Reading the interface between a minibinder and a metal-binding protein

The target is a metal-binding protein, or possibly one domain of it: MNLPNCKKPCKDCPFRKDSLKGWLGENRMIEILNQHSFVCHKNKKLQCAGFMIIKGNESSFVSLAKTLNVETKLTGHELIFENKNDCINHHKNK

The starting minibinder has 87 residues: SNFDIGQIITARFLAMMAKKIIAKNKHAKGRKRVIVKKLKKLLKELERLLEKVDKVPEDDYVKIEKIVKQLIAVRNQILKLIKELQQ

Predicted structure:
């Protein structure tokens, strides 16, 4: 079954601990993390793996996959911020 | 918007899965038969909305947003019925 999600966070994923500090800014990251969906910037046909990891059940696709008993086959959880606040603080200017 | 694109992708995946679930349950009786009948109706509406949004220019953000709101409402009803079917 071809699932419409990335399996692993891409190198330039904004939700990665090693993303560029201050990249998107505090307000933009808050806005993104208040959404229930986020597609890969490089491939708009696919759900973003980093978003699915940091949001968990708050992601529409993760919630749908759980309801359907479909495994998303995500890897790379260790690359992603453990909570939204740390991710937001990382993207603050300064 | 990125959000709208993600919701459209999620709705397309659900439509595909709902077709499979309906097929698996085509001989269901009683309570499950009623649920499958409702699923078929909602799936037709979801597919209609997906076809409609595919025809909208990518830069018509207002129209895309309106259709995505409808997609989400139908998706949520379908997911509720799928959960009931699994019980």
């Amino acid at each position: 079954m071809n699932l419409p999600n990335c399996k692993k966070p891409c190198k330039d994923c904004p939700f990665r601990k090693d993303s560029l500090k201050g990249w998107l800014g505090e307000n933009r990251m808050i806005e993104i993390l208040n959404q229930h969906s986020f597609v890969c910037h490089k491939n708009k046909k696919l759900q973003c793996a980093g978003f699915m990891i940091i949001k968990g059940n708050e992601s529409s696709f993760v919630s749908l996959a759980k309801t359907l008993n479909v495994e998303t086959k995500l890897t790379g959880h260790e690359l992603i911020f453990e909570n939204k606040n740390d991710c937001i603080n990382h993207h603050k200017n300064k | 918007s990125n959000f709208d694109i993600g919701q459209i992708i999620t709705a397309r995946f659900l439509a595909m899965m709902a077709k499979k679930i309906i097929a698996k349950n085509k001989h269901a009786k009683g309570r499950k038969r009623v649920i499958v009948k409702k699923l078929k109706k909602l799936l037709k509406e979801l597919e209609r909305l997906l076809e409609k949004v595919d025809k909208v220019p990518e830069d018509d953000y207002v129209k895309i947003e309106k259709i995505v709101k409808q997609l989400i409402a139908v998706r949520n009803q379908i997911l509720k019925l799928i959960k009931e079917l699994q019980q």

The site combines target loops, including Q35 to V39 and K44 to Q47, with a helical stretch carrying S60, F61, L64, T67 and L68. Binder helix 1 spans both regions and reaches the target's N-terminus, while helix 3 meets the helical stretch. All structures and binding effects here are computed, not measured.

Each trial mutates the baseline, the best design so far, and its mutations carry forward only if the variant becomes the new baseline.

1. Problem: How does L14W/R75H look for binding? Solution: Poor; predicted binding deteriorates sharply. Both original residues rest against target L64, and binder L14 also reaches target L68. The variant has no reliable placement. Tryptophan may be too bulky here, but its effect cannot be separated from the histidine's.

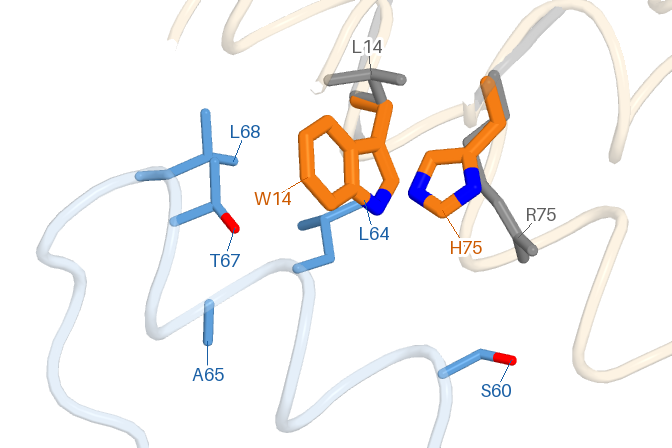
L14W/R75H is overlaid on the earlier pose near target S60, L64 and L68, with old side chains gray, new ones orange and target residues blue. The close-ups each come from a single predicted structure, whose polar contacts are dashed; only those that persist from model to model count as bonds in the text.

2. Problem: Might the L79V variant be expected to bind more poorly? Solution: No; it should bind better. On helix 3, leucine presses against target L64 and T67, which valine only grazes. Binder F13 also trades target M1 for V70. The shorter side chain may let neighboring residues settle more comfortably. L79V joins the baseline.

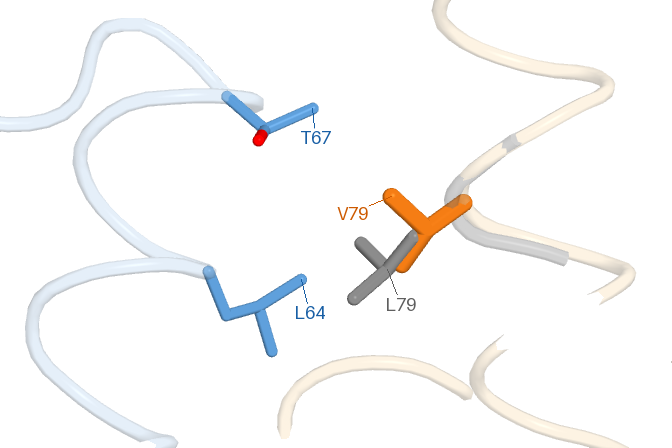
L79V is shown beside target L64 and T67.

3. Problem: Is the F13Q/M17V variant a stronger binder than the baseline? Solution: No, it is predicted to be far weaker. Binder F13 sits among hydrophobic target residues L3, P4, F61, L64, L68 and V70. Glutamine keeps only P4, adding hydrogen bonds to target Q47 and the K45 backbone. Valine loosens methionine's hold on target M1 and L68, and the binder shifts. The polar bonds seem a poor exchange for buried nonpolar surface.

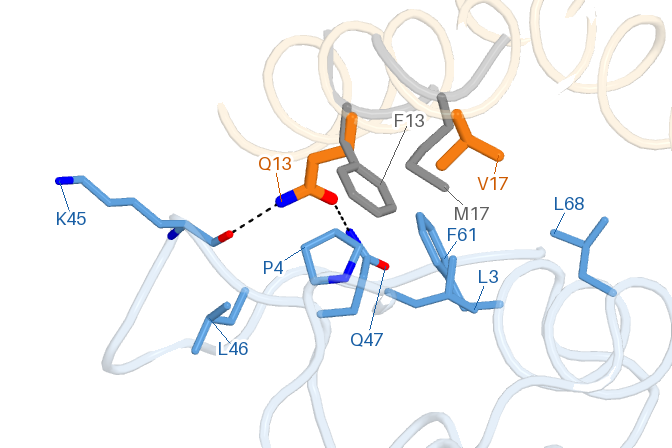
F13Q/M17V is shown near target P4, K45, Q47 and L68, with the old binder overlaid on the new pose.

4. Problem: Does Q7M/I9R make this a weaker binder? Solution: Yes, much weaker in the prediction. Methionine touches target S60 but loses glutamine's hydrogen bond to it. Arginine gives up isoleucine's contact with target P4 and lies against K45, where like charges may repel. Binder T10 also loses its bond to target Q47.

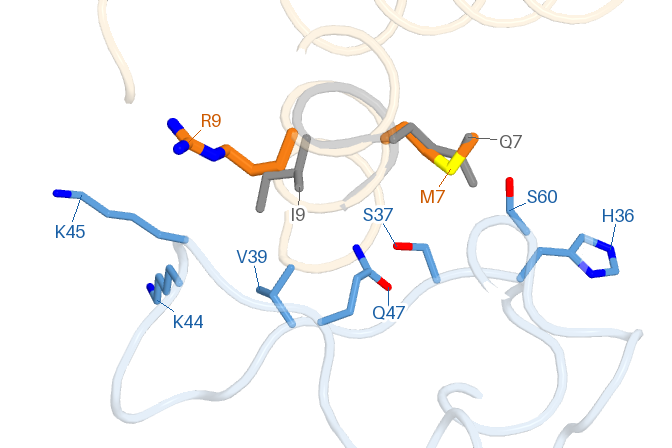
Q7M/I9R is shown with target S37, K45, Q47 and S60.

5. Problem: Does L14K leave binding better or worse than the baseline? Solution: Far worse, as modelled. Leucine lies against target L64, whereas the lysine variant finds no dependable pose. The likely cost is placing a charge against a hydrophobic surface.

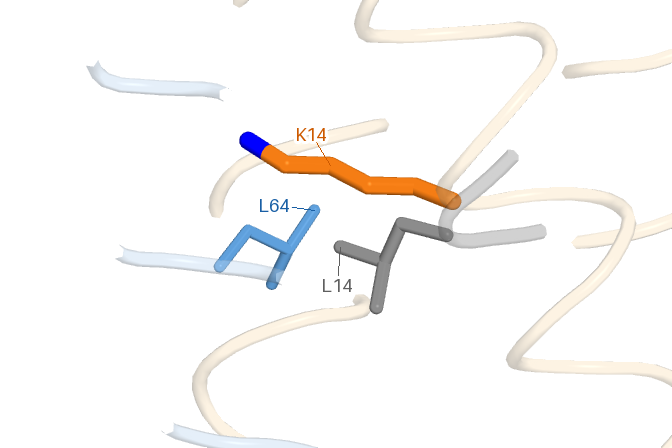
L14K is shown beside target L64.

6. Problem: How does F3Y/F13S look for binding? Solution: Poor; computed binding falls steeply. Binder F3 contacts target Q35 and S37, while tyrosine merely skims H36 and S37. Serine hardly reaches the hydrophobic cluster that binder F13 fills. Losing that ring is a plausible cause, though neither mutation is tested alone.

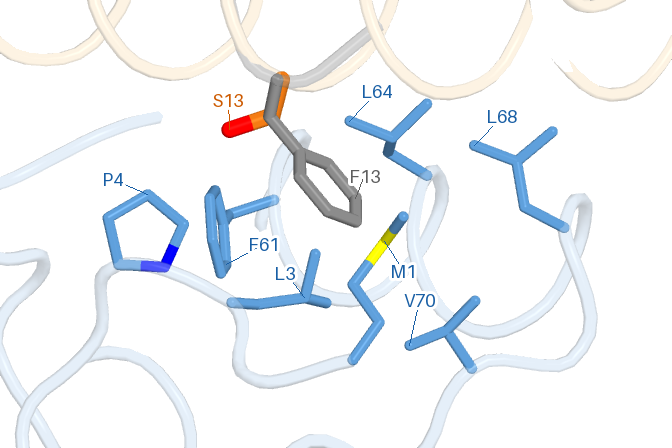
F13S is shown among target L3, P4, F61, L64, L68 and V70.

7. Problem: Might T10M/V79L be expected to bind more poorly? Solution: Yes, much poorer binding is expected. Methionine keeps threonine's contacts with target F61 and L64 but loses its hydrogen bond to Q47, and binder Q7 lets go of target S60. V79L restores the less favored leucine against target L64 and T67, so both mutations may contribute.

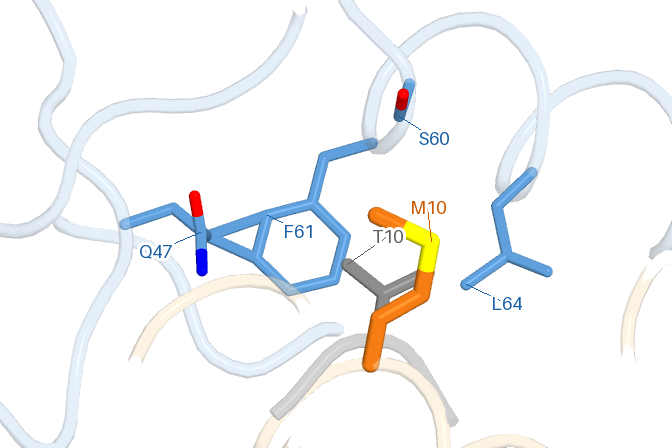
T10M is shown with target Q47, S60, F61 and L64.

8. Problem: Is the K20W variant a stronger binder than the baseline? Solution: No, far weaker by prediction. Lysine only brushes target M1, and tryptophan makes no lasting target contact. The contacts do not explain so large a loss.

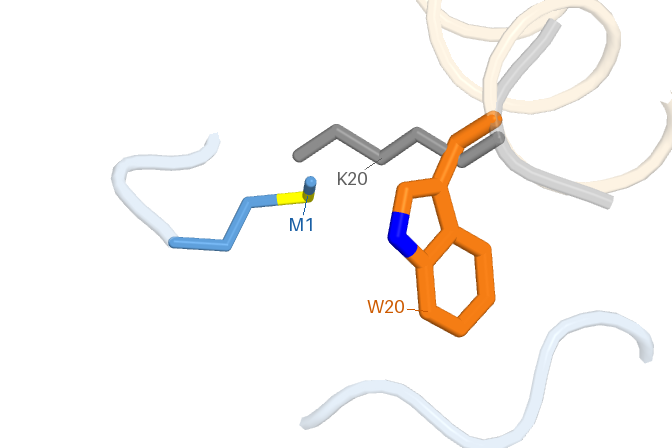
K20W is shown with target M1.

9. Problem: Does K83Y/Q86T make this a weaker binder? Solution: Yes, predicted binding is much weaker. Binder K83 leans on target T67, and binder Q86 hydrogen-bonds to that residue's backbone. Neither replacement holds a target contact, which suggests that the end of helix 3 loses a useful anchor.

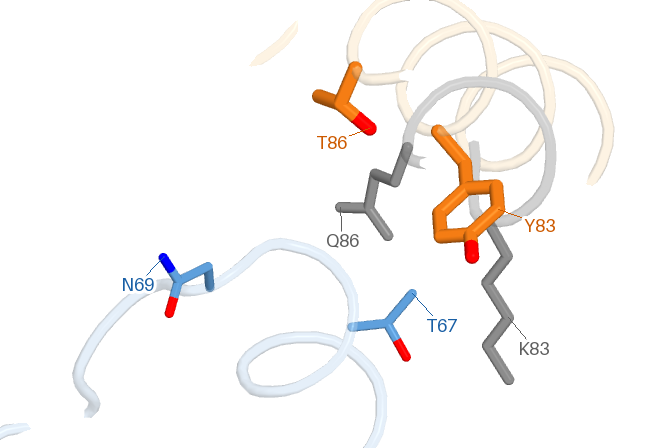
K83Y/Q86T is shown near target T67 and N69.

10. Problem: Does I5K/E51R leave binding better or worse than the baseline? Solution: Better, as computed. Lysine keeps isoleucine's contact with target V39 but drops K44. Position 51, on binder helix 2, has no stable target contact before or after. Binder N2 now bonds backbone to backbone with target V39, and binder F3 gains target I32 and F38. This adjustment may help, but neither mutation can take sole credit. Both join the baseline.

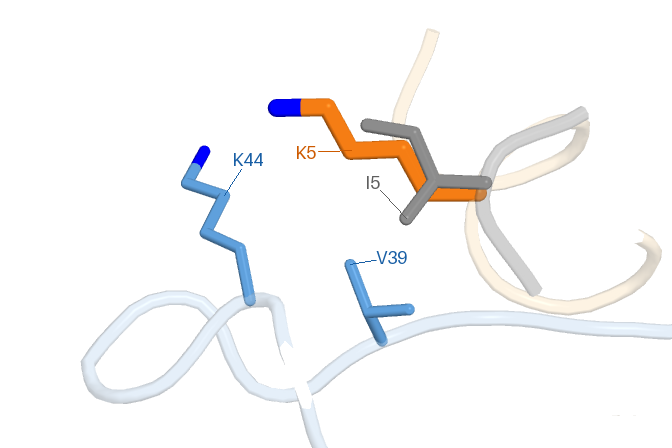
I5K is shown beside target V39 and K44.

11. Problem: How does G6Q look for binding? Solution: Poor; modelled binding deteriorates greatly. The glycine backbone hydrogen-bonds to target S37 and Q47, while the glutamine variant cannot be placed with confidence. Such a close approach probably leaves no room for a long side chain.

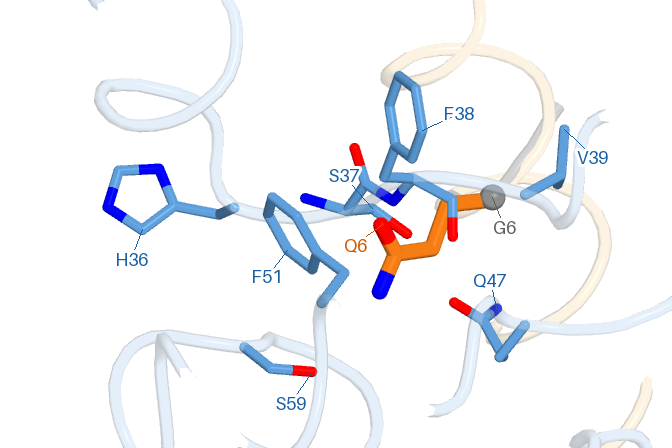
G6Q is overlaid on the earlier pose near target S37, F38, V39 and Q47.

12. Problem: Might F3I/K20R be expected to bind more poorly? Solution: Yes, far poorer binding is expected. Binder F3 touches target E31, I32, Q35 and F38. Isoleucine retains only Q35 and adds a backbone hydrogen bond to target S37. Arginine, like lysine, just grazes target M1, so the clearer contact change is at position 3.

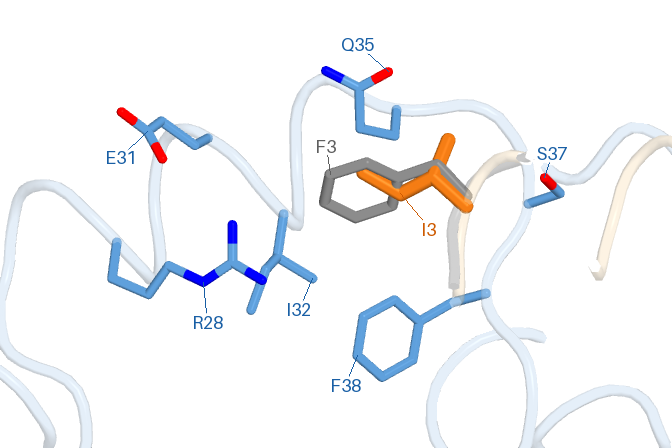
F3I is shown with target E31, I32, Q35, S37 and F38.

13. Problem: Is the Q7F variant a stronger binder than the baseline? Solution: No, it is predicted to be weaker. Binder Q7 hydrogen-bonds to target S60 and, through its backbone, to S37. Phenylalanine rests against S60 with neither bond, suggesting that these serines prefer a polar partner.

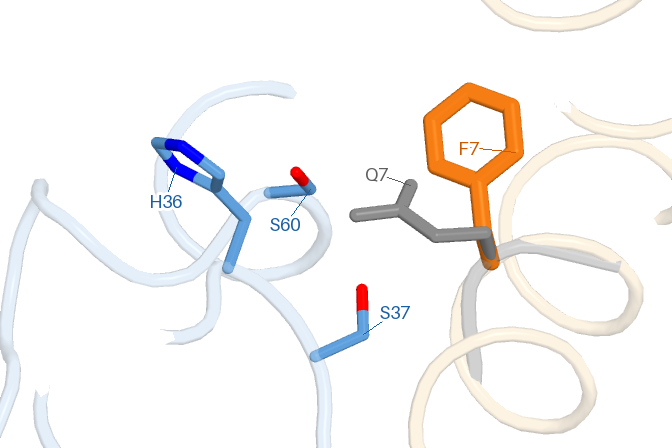
Q7F is shown with target H36, S37 and S60.

14. Problem: Does I9Y/I82Y make this a weaker binder? Solution: Yes, far weaker in the model. Binder I9 nestles against target P4, K45, L46 and Q47, and binder I82 meets target L68. With both tyrosines there is no trustworthy pose. Either larger ring could crowd a space that suits isoleucine.

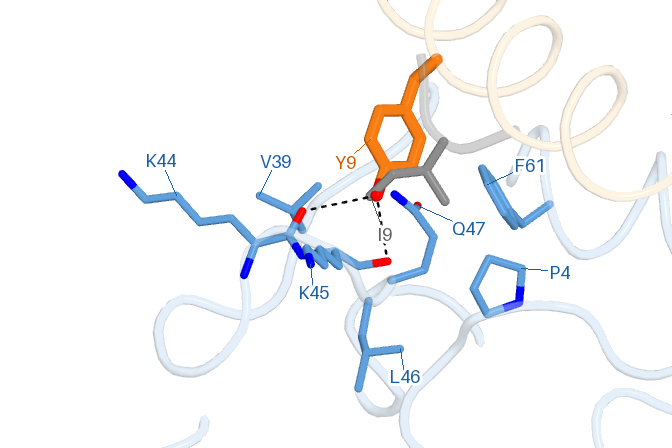
I9Y is shown among target P4, K45, L46 and Q47.

15. Problem: Does Q7E/T10M leave binding better or worse than the baseline? Solution: Much worse, by prediction. Glutamate loses glutamine's hydrogen bonds to target S37 and S60. Methionine keeps threonine's packing but again forfeits the bond to target Q47. As in trial 7, methionine at binder position 10 may also disturb position 7, one helical turn away.

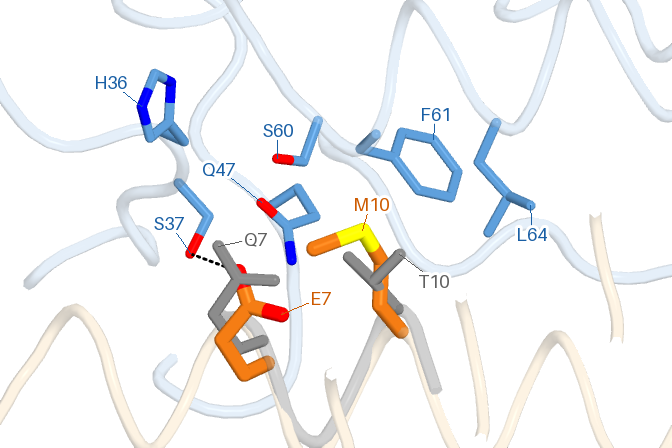
Q7E/T10M is shown with target S37, Q47, S60, F61 and L64.

16. Problem: How does I9S/R75L look for binding? Solution: Poor; expected binding drops a long way. Serine replaces isoleucine's broad packing with hydrogen bonds to target Q47 and the K45 backbone. Leucine loses arginine's faint contact with target S60. As in trial 3, new polar bonds do not appear to repay lost packing.

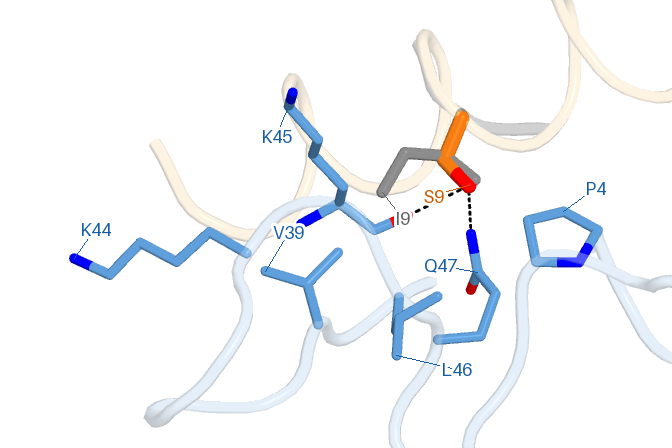
I9S is shown among target P4, K45, L46 and Q47.

17. Problem: Might F3L/R75H be expected to bind more poorly? Solution: Yes, much poorer binding is predicted. Leucine keeps target Q35 and gains S37, but loses the ring's contacts with E31, I32 and F38. Where arginine skims target S60, histidine settles against L64, and binder T10 loses contact with both. Either mutation could be responsible.

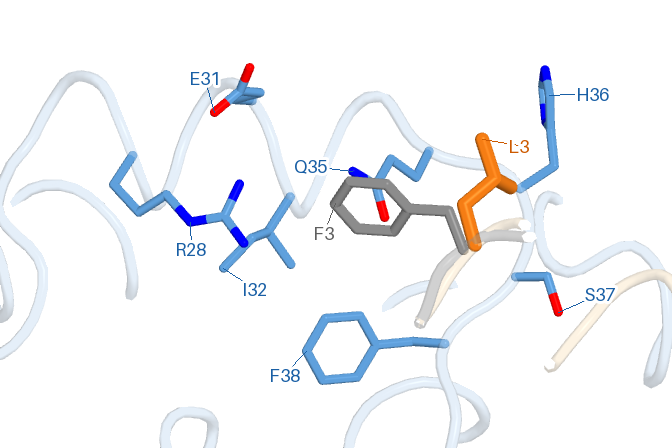
F3L is shown with target E31, I32, Q35, S37 and F38.

18. Problem: Is the F3N/A18L variant a stronger binder than the baseline? Solution: Yes, it is computed to be stronger. Asparagine keeps only target Q35 from the ring's contacts, but hydrogen-bonds to the S37 backbone. Binder Q7 swaps its backbone bond to target S37 for a side-chain one, and binder R75 bonds to target S60. Neither alanine nor leucine at position 18 steadily touches the target. The polar network may explain the gain, though A18L could act within the binder. Both mutations join the baseline.

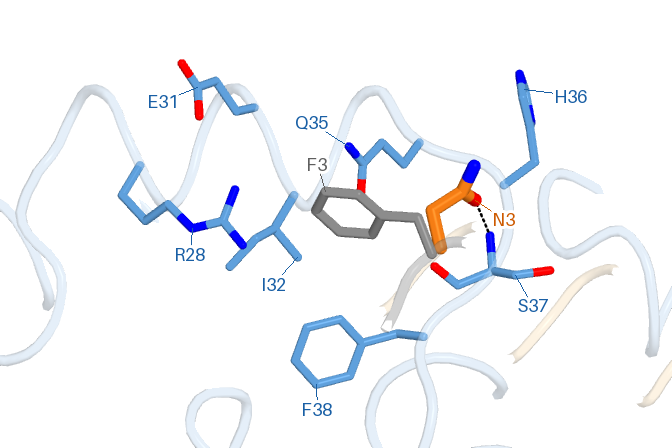
F3N is shown with target I32, Q35, S37 and F38.

19. Problem: Does N3H/Q7E make this a weaker binder? Solution: No, predicted binding is about unchanged. Histidine keeps target Q35 and trades asparagine's bond to the S37 backbone for contact with H36. Glutamate preserves glutamine's bonds to target S37 and S60, which may be why it is tolerated here. The baseline stays as it is.

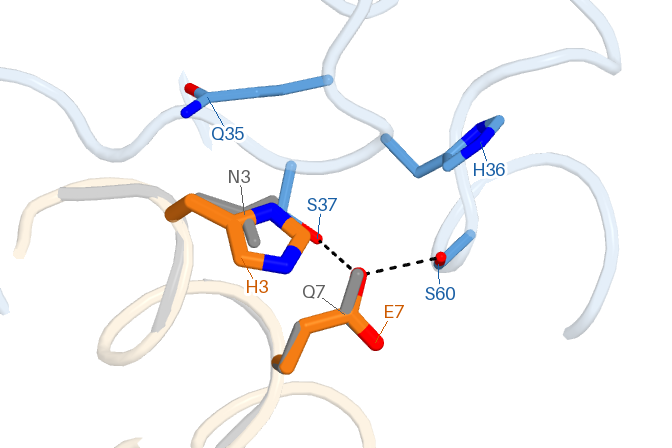
N3H/Q7E is shown with target Q35, H36, S37 and S60.

The best design overall carries F3N/I5K/A18L/E51R/L79V and is predicted to bind far better than the start, with a confidently modelled interface: SNNDKGQIITARFLAMMLKKIIAKNKHAKGRKRVIVKKLKKLLKELERLLRKVDKVPEDDYVKIEKIVKQLIAVRNQIVKLIKELQQ

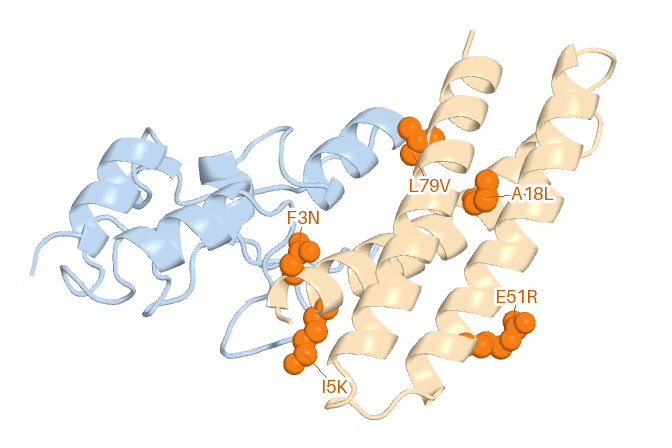
The final complex shows the target in pale blue and the binder in pale orange, with side chains that differ from the start as orange spheres.

What does this target want from a binder? The predictions favor a hydrophobic center on helix 1: isoleucine at 9 against target P4 and the K45 to Q47 loop, phenylalanine at 13 in the cluster around target F61, leucine at 14 on target L64, and methionine at 17 by target M1 and L68. On helix 3, they favor valine over leucine at 79 and keep I82, K83 and Q86 facing target T67 and L68.

Around that center, they favor close backbone approach and hydrogen bonds. Binder G6 and T10 engage target Q47, binder N2 holds the target V39 backbone, and binder Q7 and R75 meet target S60. Glutamate can serve at 7 when its bonds to the target serines survive. Position 3 accommodates asparagine or histidine, whereas variants carrying isoleucine, leucine or tyrosine there fare poorly.

The clearest things to avoid, each predicted to hurt on its own, are glutamine at 6, phenylalanine at 7, lysine at 14 and tryptophan at 20. Paired mutations give less certain warnings against methionine at 10, bulkier residues at 9, and trading hydrophobic packing at 9 or 13 for polar side chains.